# Mutating an antibody Fv against a KTSC domain-containing protein

The target was a KTSC domain-containing protein from Eubacteriales.

Target sequence: MEDINKKFFVQDIPCTIQLQVHQWKVVFSYNGEVVCLKICREGALPEYYVRTAAEWMVEEYLEDRRFEELCQSMS

Starting Fv, with heavy chain (HC) and light chain (LC) each numbered sequentially: VH: QVQLVQSGAEVRKPGASVKVSCKASGDSYTNYILSWVRQAPGQGLEWMGSIYTGTGRAAYAQKFQGRVTITADESTSTAYMELSSLRSEDTAIYYCARALHGDFAMGSWGKGTLVTVSS VL: DIQMTQSPSTLSASIGDRVTITCRASEGVYDDLAWYQQKPGKAPKLLIYKADTLQSGAPSRFSGSGSGTDFTLTISSLQPDDFATYYCQQYDKFPYTFGGGTKLEIK

Folding the sequences together gives this model.
Amino acid sequence: MEDINKKFFVQDIPCTIQLQVHQWKVVFSYNGEVVCLKICREGALPEYYVRTAAEWMVEEYLEDRRFEELCQSMS
Amino acid sequence: QVQLVQSGAEVRKPGASVKVSCKASGDSYTNYILSWVRQAPGQGLEWMGSIYTGTGRAAYAQKFQGRVTITADESTSTAYMELSSLRSEDTAIYYCARALHGDFAMGSWGKGTLVTVSS
Amino acid sequence: DIQMTQSPSTLSASIGDRVTITCRASEGVYDDLAWYQQKPGKAPKLLIYKADTLQSGAPSRFSGSGSGTDFTLTISSLQPDDFATYYCQQYDKFPYTFGGGTKLEIK
């Protein structure tokens, strides 16, 4: 049985969950730059929930960034 | 699925202010983009402004800058639009509309609030 | 501000006809273009977003196409339920702007 919970897409952006120094992180590219968001410390959430949390964090990051870009587009 | 419930019709005199509410229900998303769009009788649609509830940041069409304030209260899942210094040409149906999750098109709309400004 | 020019402003057609409504932006908006349907006394309803993506629950006879500045909404076979006013709207930049609308009437 293969578990692929650590790789997923948000709005067609490939995202990867990684464990780095006892912290779960999600990594993806936005506007040509690597973005790395801290999800939680290892053990703070059940592992099956870490992906759900990661998806929500990426979604909020993208919405916040795009809304800010819209605000800045006003002349 | 998501339902946007707006406050009832309002009648005002020129120079007054009006505050319209828009309550979201039916899902658990707390952060979203909400827009206010108005439609005068027999006319098209006009964007007034938008708010991102995650930060409380709002942006307004230049036409309404200085007269409109859009706010959100996370604890009640309710957004507000307040329009001041009302004129007769502000008579319109005022809609709230919520962006799709993951896209910014306006996927859910309130039923509208008629605001009538007359002497 | 990005001006959205819709044509025609009024369209008369018979049930079963293929109907095309056009929308032109004064500058490029990529594919950040939505189509809304509005019936008298009702709120607008999203039909198409991202220029060509059909909203959940919208009839499959509706389709959208275009990118940049020139966009079309097509109804493949007009039904009685399709009499309404249709608006395009760009959401690439604030201020969001709508087309003037196309009123679709039965011939």
């Amino acid at each position: 049985m293969e578990d692929i919970n650590k790789k997923f897409f948000v709005q067609d952006i490939p995202c990867t969950i990684q464990l780095q120094v006892h912290q779960w992180k999600v990594v993806f590219s936005y506007n040509g730059e690597v973005v790395c968001l801290k999800i939680c410390r290892e053990g703070a959430l059940p592992e099956y929930y870490v992906r759900t949390a990661a998806e929500w964090m990426v979604e909020e990051y993208l919405e916040d960034r795009r809304f800010e870009e819209l605000c800045q587009s006003m002349s | 699925q998501v339902q946007l419930v707006q406050s009832g019709a309002e009648v005002r005199k020129p120079g007054a202010s009006v505050k319209v509410s828009c309550k979201a229900s039916g899902d658990s998303y707390t952060n979203y983009i909400l827009s206010w769009v108005r439609q005068a009788p027999g006319q098209g649609l006009e964007w007034m402004g938008s708010i991102y509830t995650g930060t409380g940041r709002a942006a307004y069409a230049q036409k309404f800058q200085g007269r409109v304030t859009i706010t959100a209260d996370e604890s009640t899942s309710t957004a507000y639009m307040e329009l001041s210094s009302l004129r007769s040409e502000d008579t319109a149906i005022y809609y709230c509309a919520r962006a799709l999750h993951g896209d910014f098109a306006m996927g859910s709309w309130g039923k509208g609030t008629l605001v009538t400004v007359s002497s | 501000d990005i001006q959205m020019t819709q044509s025609p402003s009024t369209l008369s057609a018979s049930i079963g006809d293929r109907v095309t409504i056009t929308c032109r932006a004064s500058e490029g908006v990529y594919d950040d273009l939505a189509w809304y349907q509005q019936k008298p006394g009702k709120a607008p309803k999203l039909l198409i977003y991202k220029a060509d993506t059909l909203q959940s629950g919208a009839p499959s006879r509706f389709s959208g196409s275009g990118s940049g500045t020139d966009f079309t909404l097509t109804i493949s076979s007009l039904q009685p339920d399709d009499f309404a006013t249709y608006y395009c709207q760009q959401y690439d930049k604030f201020p969001y702007t709508f087309g003037g609308g196309t009123k679709l009437e039965i011939k």

All structures and binding outcomes below were computed, and none was measured.

## Trial 1: LC Y91V

The predicted outcome of LC Y91V for engagement of the target was a large loss. In CDR-L3, Y91 had only grazed target R66 and L70, yet the valine variant could not be placed reliably on the target. Such light contacts did not explain the loss, though the ring may have supported the neighbouring loops. The starting Fv remained the working design.

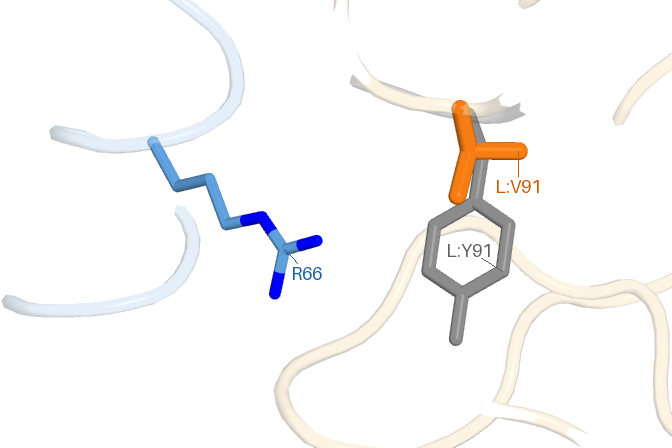
LC Y91V laid onto the earlier design's pose near target R66, with the old side chain gray, the new one orange and the target blue. Each close-up shows one of several predicted models, with close polar atoms joined by dashes; some don't hold up in repeat predictions, and the text doesn't count them.

## Trial 2: HC R57K

If HC R57K were made, predicted binding would be essentially untouched. In CDR-H2, R57 lay against target F67 and C71 and formed a salt bridge with E68. Lysine kept all of this and added packing against E68. Both residues carry a positive charge on a long stalk, which probably made them interchangeable. With no clear gain, arginine stayed.

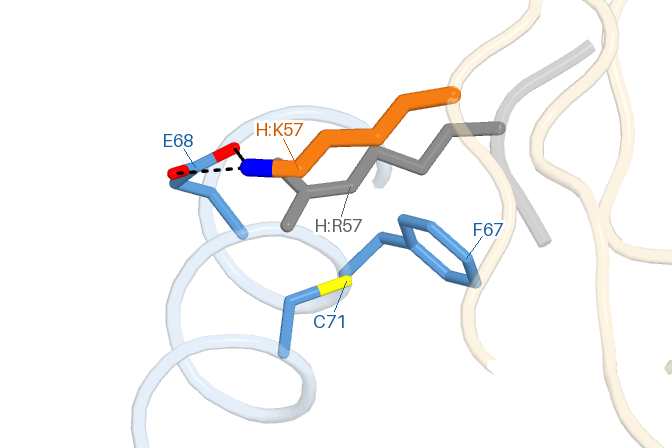
HC R57K with target F67, E68 and C71.

## Trial 3: HC F104R

HC F104R underperformed the working design in predicted binding. The CDR-H3 phenylalanine had rested against target E63, R66 and L70, whereas arginine gave no dependable model of the complex. Although it might have paired with E63, it also brought positive charge toward R66 and the nonpolar L70, a plausible source of the penalty. It was discarded.

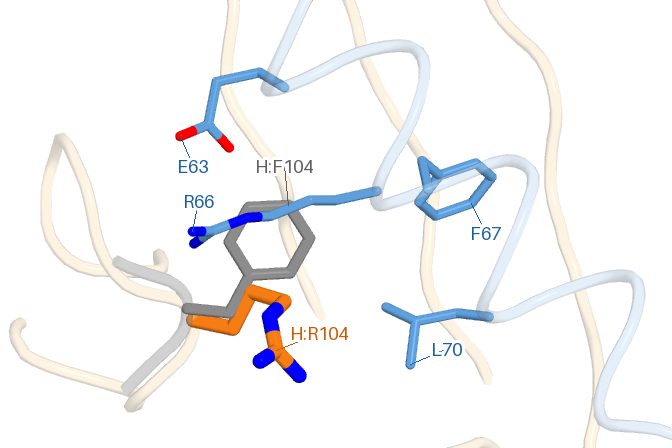
HC F104R with target E63, R66, F67 and L70.

## Trial 4: LC F94K

For LC F94K, the computed result was a large loss of engagement. From CDR-L3, F94 covered target F67, L70, C71 and M74, a hydrophobic patch on a helix. With lysine, the binding arrangement became uncertain. The likely cost was twofold: a broad nonpolar ring was gone, and a charge faced residues unable to compensate for its burial. F94 was retained.

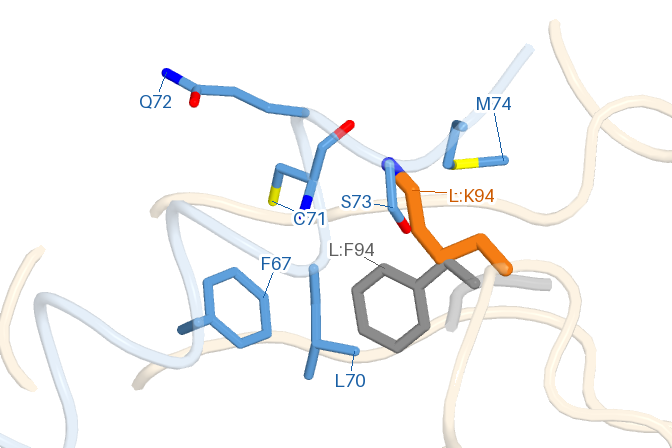
LC F94K laid onto the earlier design's pose, with target F67, L70, C71, Q72, S73 and M74.

## Trial 5: HC R57T

If HC R57T were made, binding would be expected to be severely compromised. No trustworthy complex emerged to compare with arginine's contacts to target F67, E68 and C71. Threonine is short and neutral, so it presumably could neither lie along the helix nor pair with E68. Given the tolerance of lysine, the position seemed to need length, positive charge or both. The mutation was dropped.

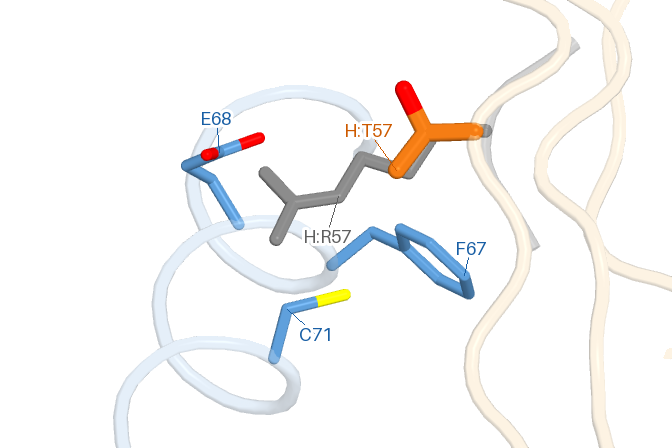
HC R57T with target F67, E68 and C71.

## Trial 6: HC F104Q

HC F104Q roughly matched the working design in predicted binding. Glutamine gave up the ring's packing against target E63 and L70, but stayed against R66 and hydrogen-bonded to it. An aromatic ring was therefore not essential here. A neutral amide can accept a hydrogen bond from R66, whereas the arginine tried earlier would tend to repel it. The exchange brought no advantage, so F104 stayed.

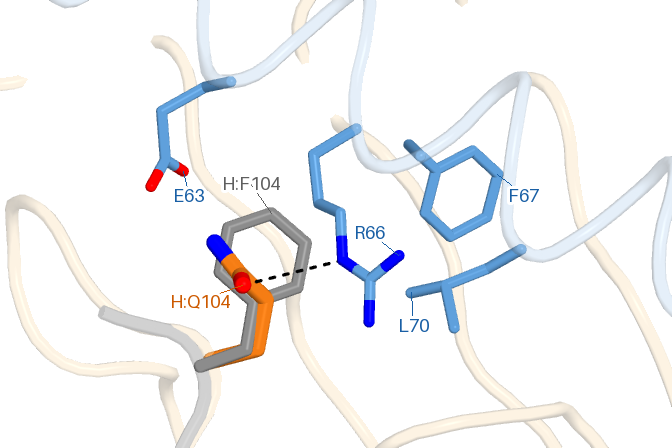
HC F104Q with target E63, R66, F67 and L70.

## Trial 7: HC I51D

The modelled effect of HC I51D on engagement was a large loss. This CDR-H2 isoleucine had made only marginal contact with target F67, and the aspartate variant had no well-defined placement. That contact alone could not account for the result. In antibodies this side chain usually points into the domain, so a buried charge may have disturbed the loop. I51 was kept.

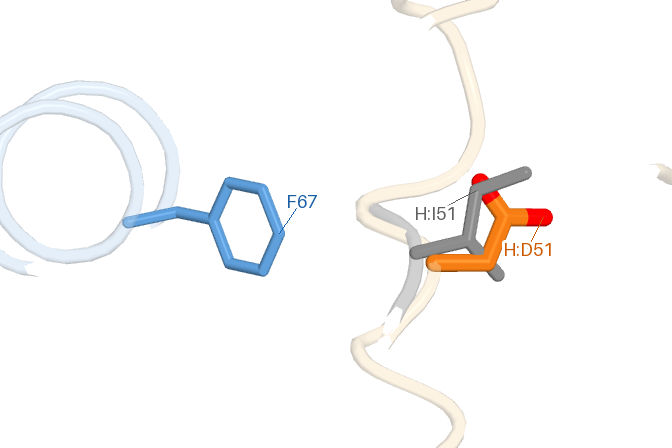
HC I51D laid onto the earlier design's pose near target F67.

## Trial 8: LC K93S

If LC K93S were made, computed binding would stay about the same. Lysine and serine alike only brushed target L70 and S73 from CDR-L3. Neither length nor charge seemed to matter much at this peripheral position, although it adjoined the sensitive LC F94. The working design was unchanged.

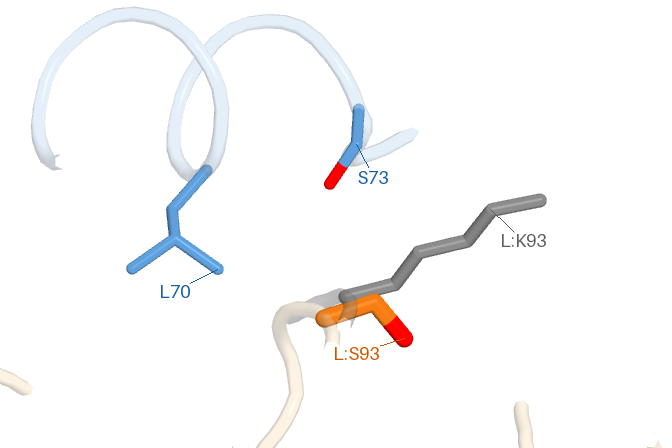
LC K93S with target L70 and S73.

## Trial 9: LC F94S

LC F94S fell far below the working design in predicted binding. Serine left no credible bound arrangement in place of the one in which phenylalanine covered target F67, L70, C71 and M74. Since a neutral residue fared about as badly as lysine, charge could not be the whole explanation. The shared defect was probably the loss of hydrophobic bulk, and F94 again stayed.

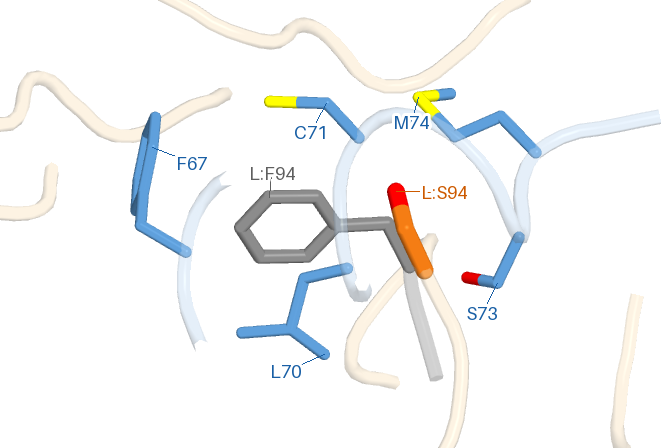
LC F94S laid onto the earlier design's pose, with target F67, L70, C71, S73 and M74.

## Trial 10: HC I33V

The predicted outcome of HC I33V was an improvement in engagement. At this CDR-H1 position, valine packed against target F67 just as isoleucine had. The gains appeared elsewhere: HC N31 now packed against target E60, and HC F104 reached F67. Removing one carbon may have let the loops settle closer to the helix while preserving the nonpolar contact. The variant became the working design.

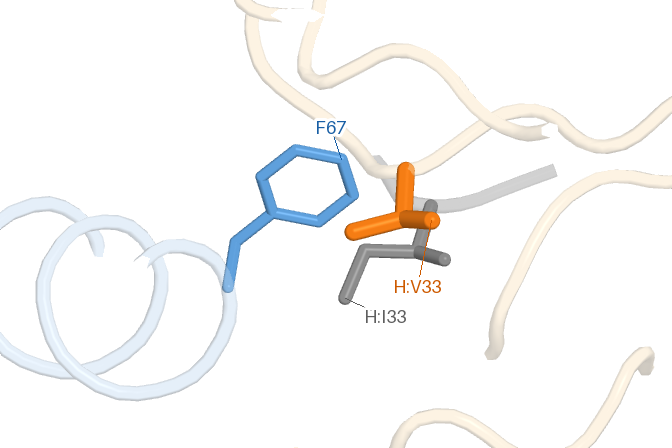
HC I33V with target F67.

## Trial 11: HC Y52R

If HC Y52R were added, predicted binding would improve further. The CDR-H2 tyrosine had lain against target E63, D64 and F67. Arginine still packed against E63 and F67, and it formed salt bridges with both E63 and D64. HC N31 also gained a hydrogen bond to D64, while LC Y96 lost its packing against target L70.

Arginine appeared to suit this boundary between acidic and nonpolar surface, because it could keep the packing while supplying a countercharge that tyrosine lacked. The working design now carried HC I33V/Y52R.

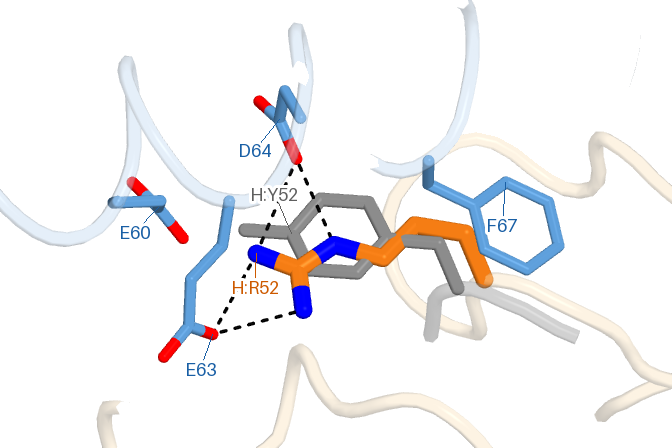
HC Y52R with target E60, E63, D64 and F67.

## Trial 12: HC G102L

HC G102L was about level with the working design in computed binding. The CDR-H3 glycine had hydrogen-bonded to target E63 through its backbone. Leucine kept that bond, added another from the backbone to Q11 in a target loop, and packed against Q11 and E59.

Elsewhere, LC Y91 gained a backbone hydrogen bond to target R66 and LC Y96 regained L70, but HC W47 lost its packing against M74. The extra contacts yielded no net benefit, perhaps because leucine's new partners were polar. Glycine stayed.

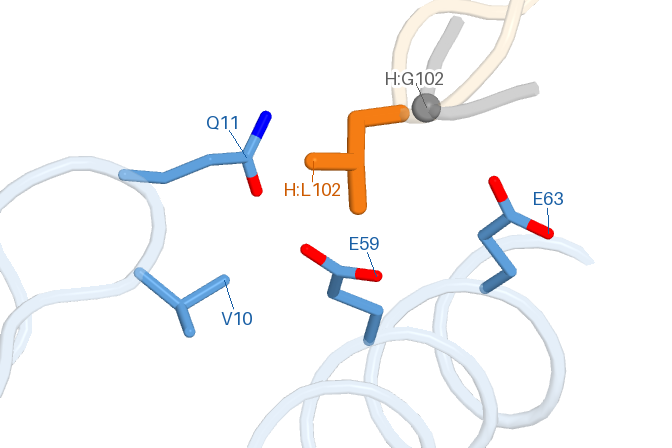
HC G102L with target V10, Q11, E59 and E63.

## Trial 13: LC F94I

For LC F94I, the predicted result was a loss of engagement. Isoleucine held on to target L70 and C71 but no longer reached F67 or M74. LC Y96 recovered its contact with L70, while HC W47 lost M74, HC F104 lost L70, and LC D32 lost its salt bridge with R66.

The penalty was milder than those of lysine and serine on the starting design. Together, the three variants suggested that hydrophobicity helped, but that spanning the patch took the breadth of a ring. F94 was retained.

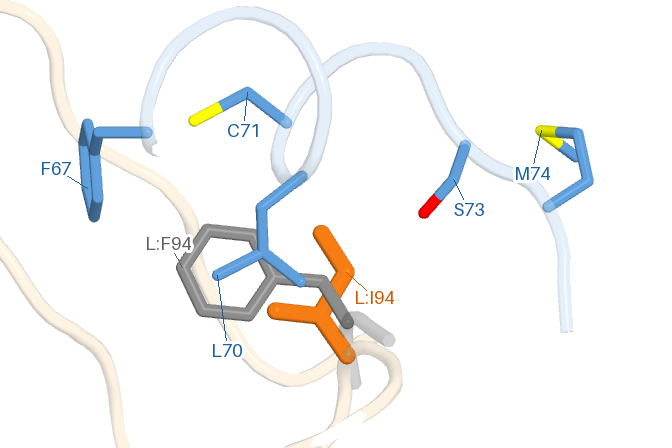
LC F94I with target F67, L70, C71, S73 and M74.

## Trial 14: HC R57K

If HC R57K were made alongside I33V/Y52R, binding would again be expected to change little. Lysine reproduced arginine's packing against target F67 and C71 and its salt bridge with E68. The equivalence thus held even with a new positive charge nearby at HC R52. The mutation was not carried forward.

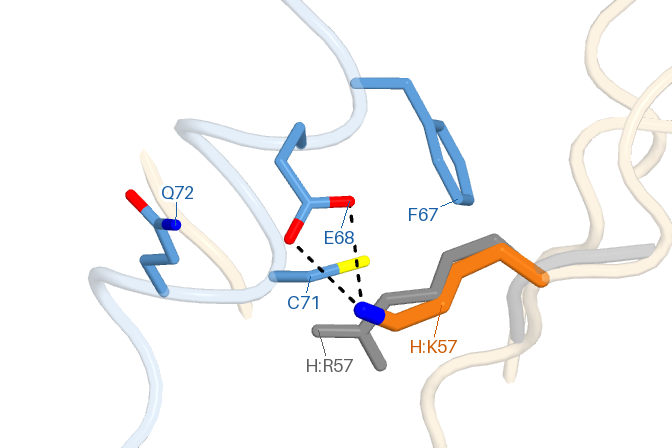
HC R57K with target F67, E68, C71 and Q72.

## Trial 15: LC D32Y

LC D32Y approximately matched the working design in predicted binding. The CDR-L1 aspartate had formed a salt bridge with target R66, which tyrosine only skimmed. Meanwhile, LC Y91 gained a backbone hydrogen bond to R66. Either that bond compensated or the salt bridge had contributed little, and this trial could not separate the two. D32 stayed.

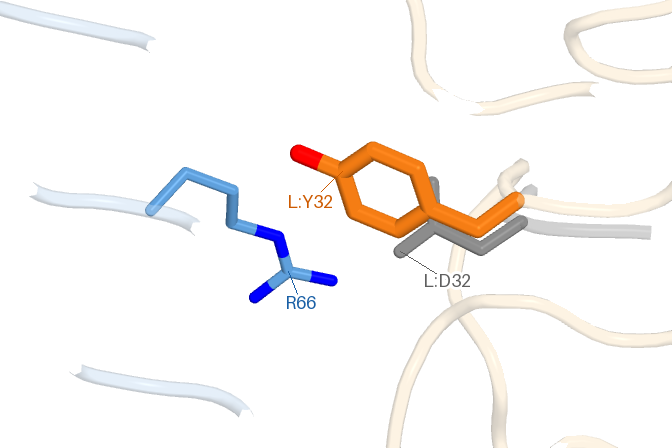
LC D32Y with target R66.

## The final design

The best design carried HC I33V/Y52R and an unchanged LC. Its predicted binding was far better than that of the starting Fv, although the modelled interface was only moderately certain.

Final sequence: VH: QVQLVQSGAEVRKPGASVKVSCKASGDSYTNYVLSWVRQAPGQGLEWMGSIRTGTGRAAYAQKFQGRVTITADESTSTAYMELSSLRSEDTAIYYCARALHGDFAMGSWGKGTLVTVSS VL: DIQMTQSPSTLSASIGDRVTITCRASEGVYDDLAWYQQKPGKAPKLLIYKADTLQSGAPSRFSGSGSGTDFTLTISSLQPDDFATYYCQQYDKFPYTFGGGTKLEIK

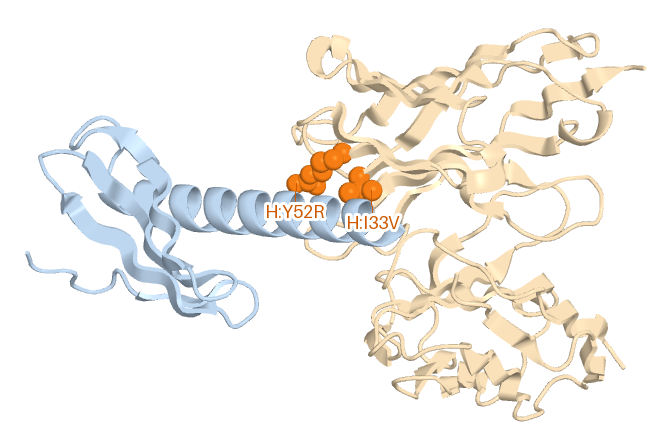
The whole final complex, with the target pale blue, the binder pale orange and the side chains that differ from the start as orange spheres.

## What this target wants from a binder

The predictions favored a binder matched to two adjoining helical surfaces. The hydrophobic patch of target F67, L70, C71 and M74 was best covered by a broad ring at LC 94, with valine preferred to isoleucine at HC 33 beside F67. The acidic residues favored long, positive side chains: arginine at HC 52 for E63 and D64, and arginine or lysine at HC 57 for E68. Near target R66, HC 104 accepted phenylalanine or glutamine.

LC 32, LC 93 and HC 102 each tolerated the one alternative tried, without benefit. The predictions argued against smaller or polar replacements for LC F94, a short neutral residue at HC 57, and positive charge at HC 104. They also favored keeping LC Y91 and HC I51, whose apparent importance far exceeded their direct contact with the target.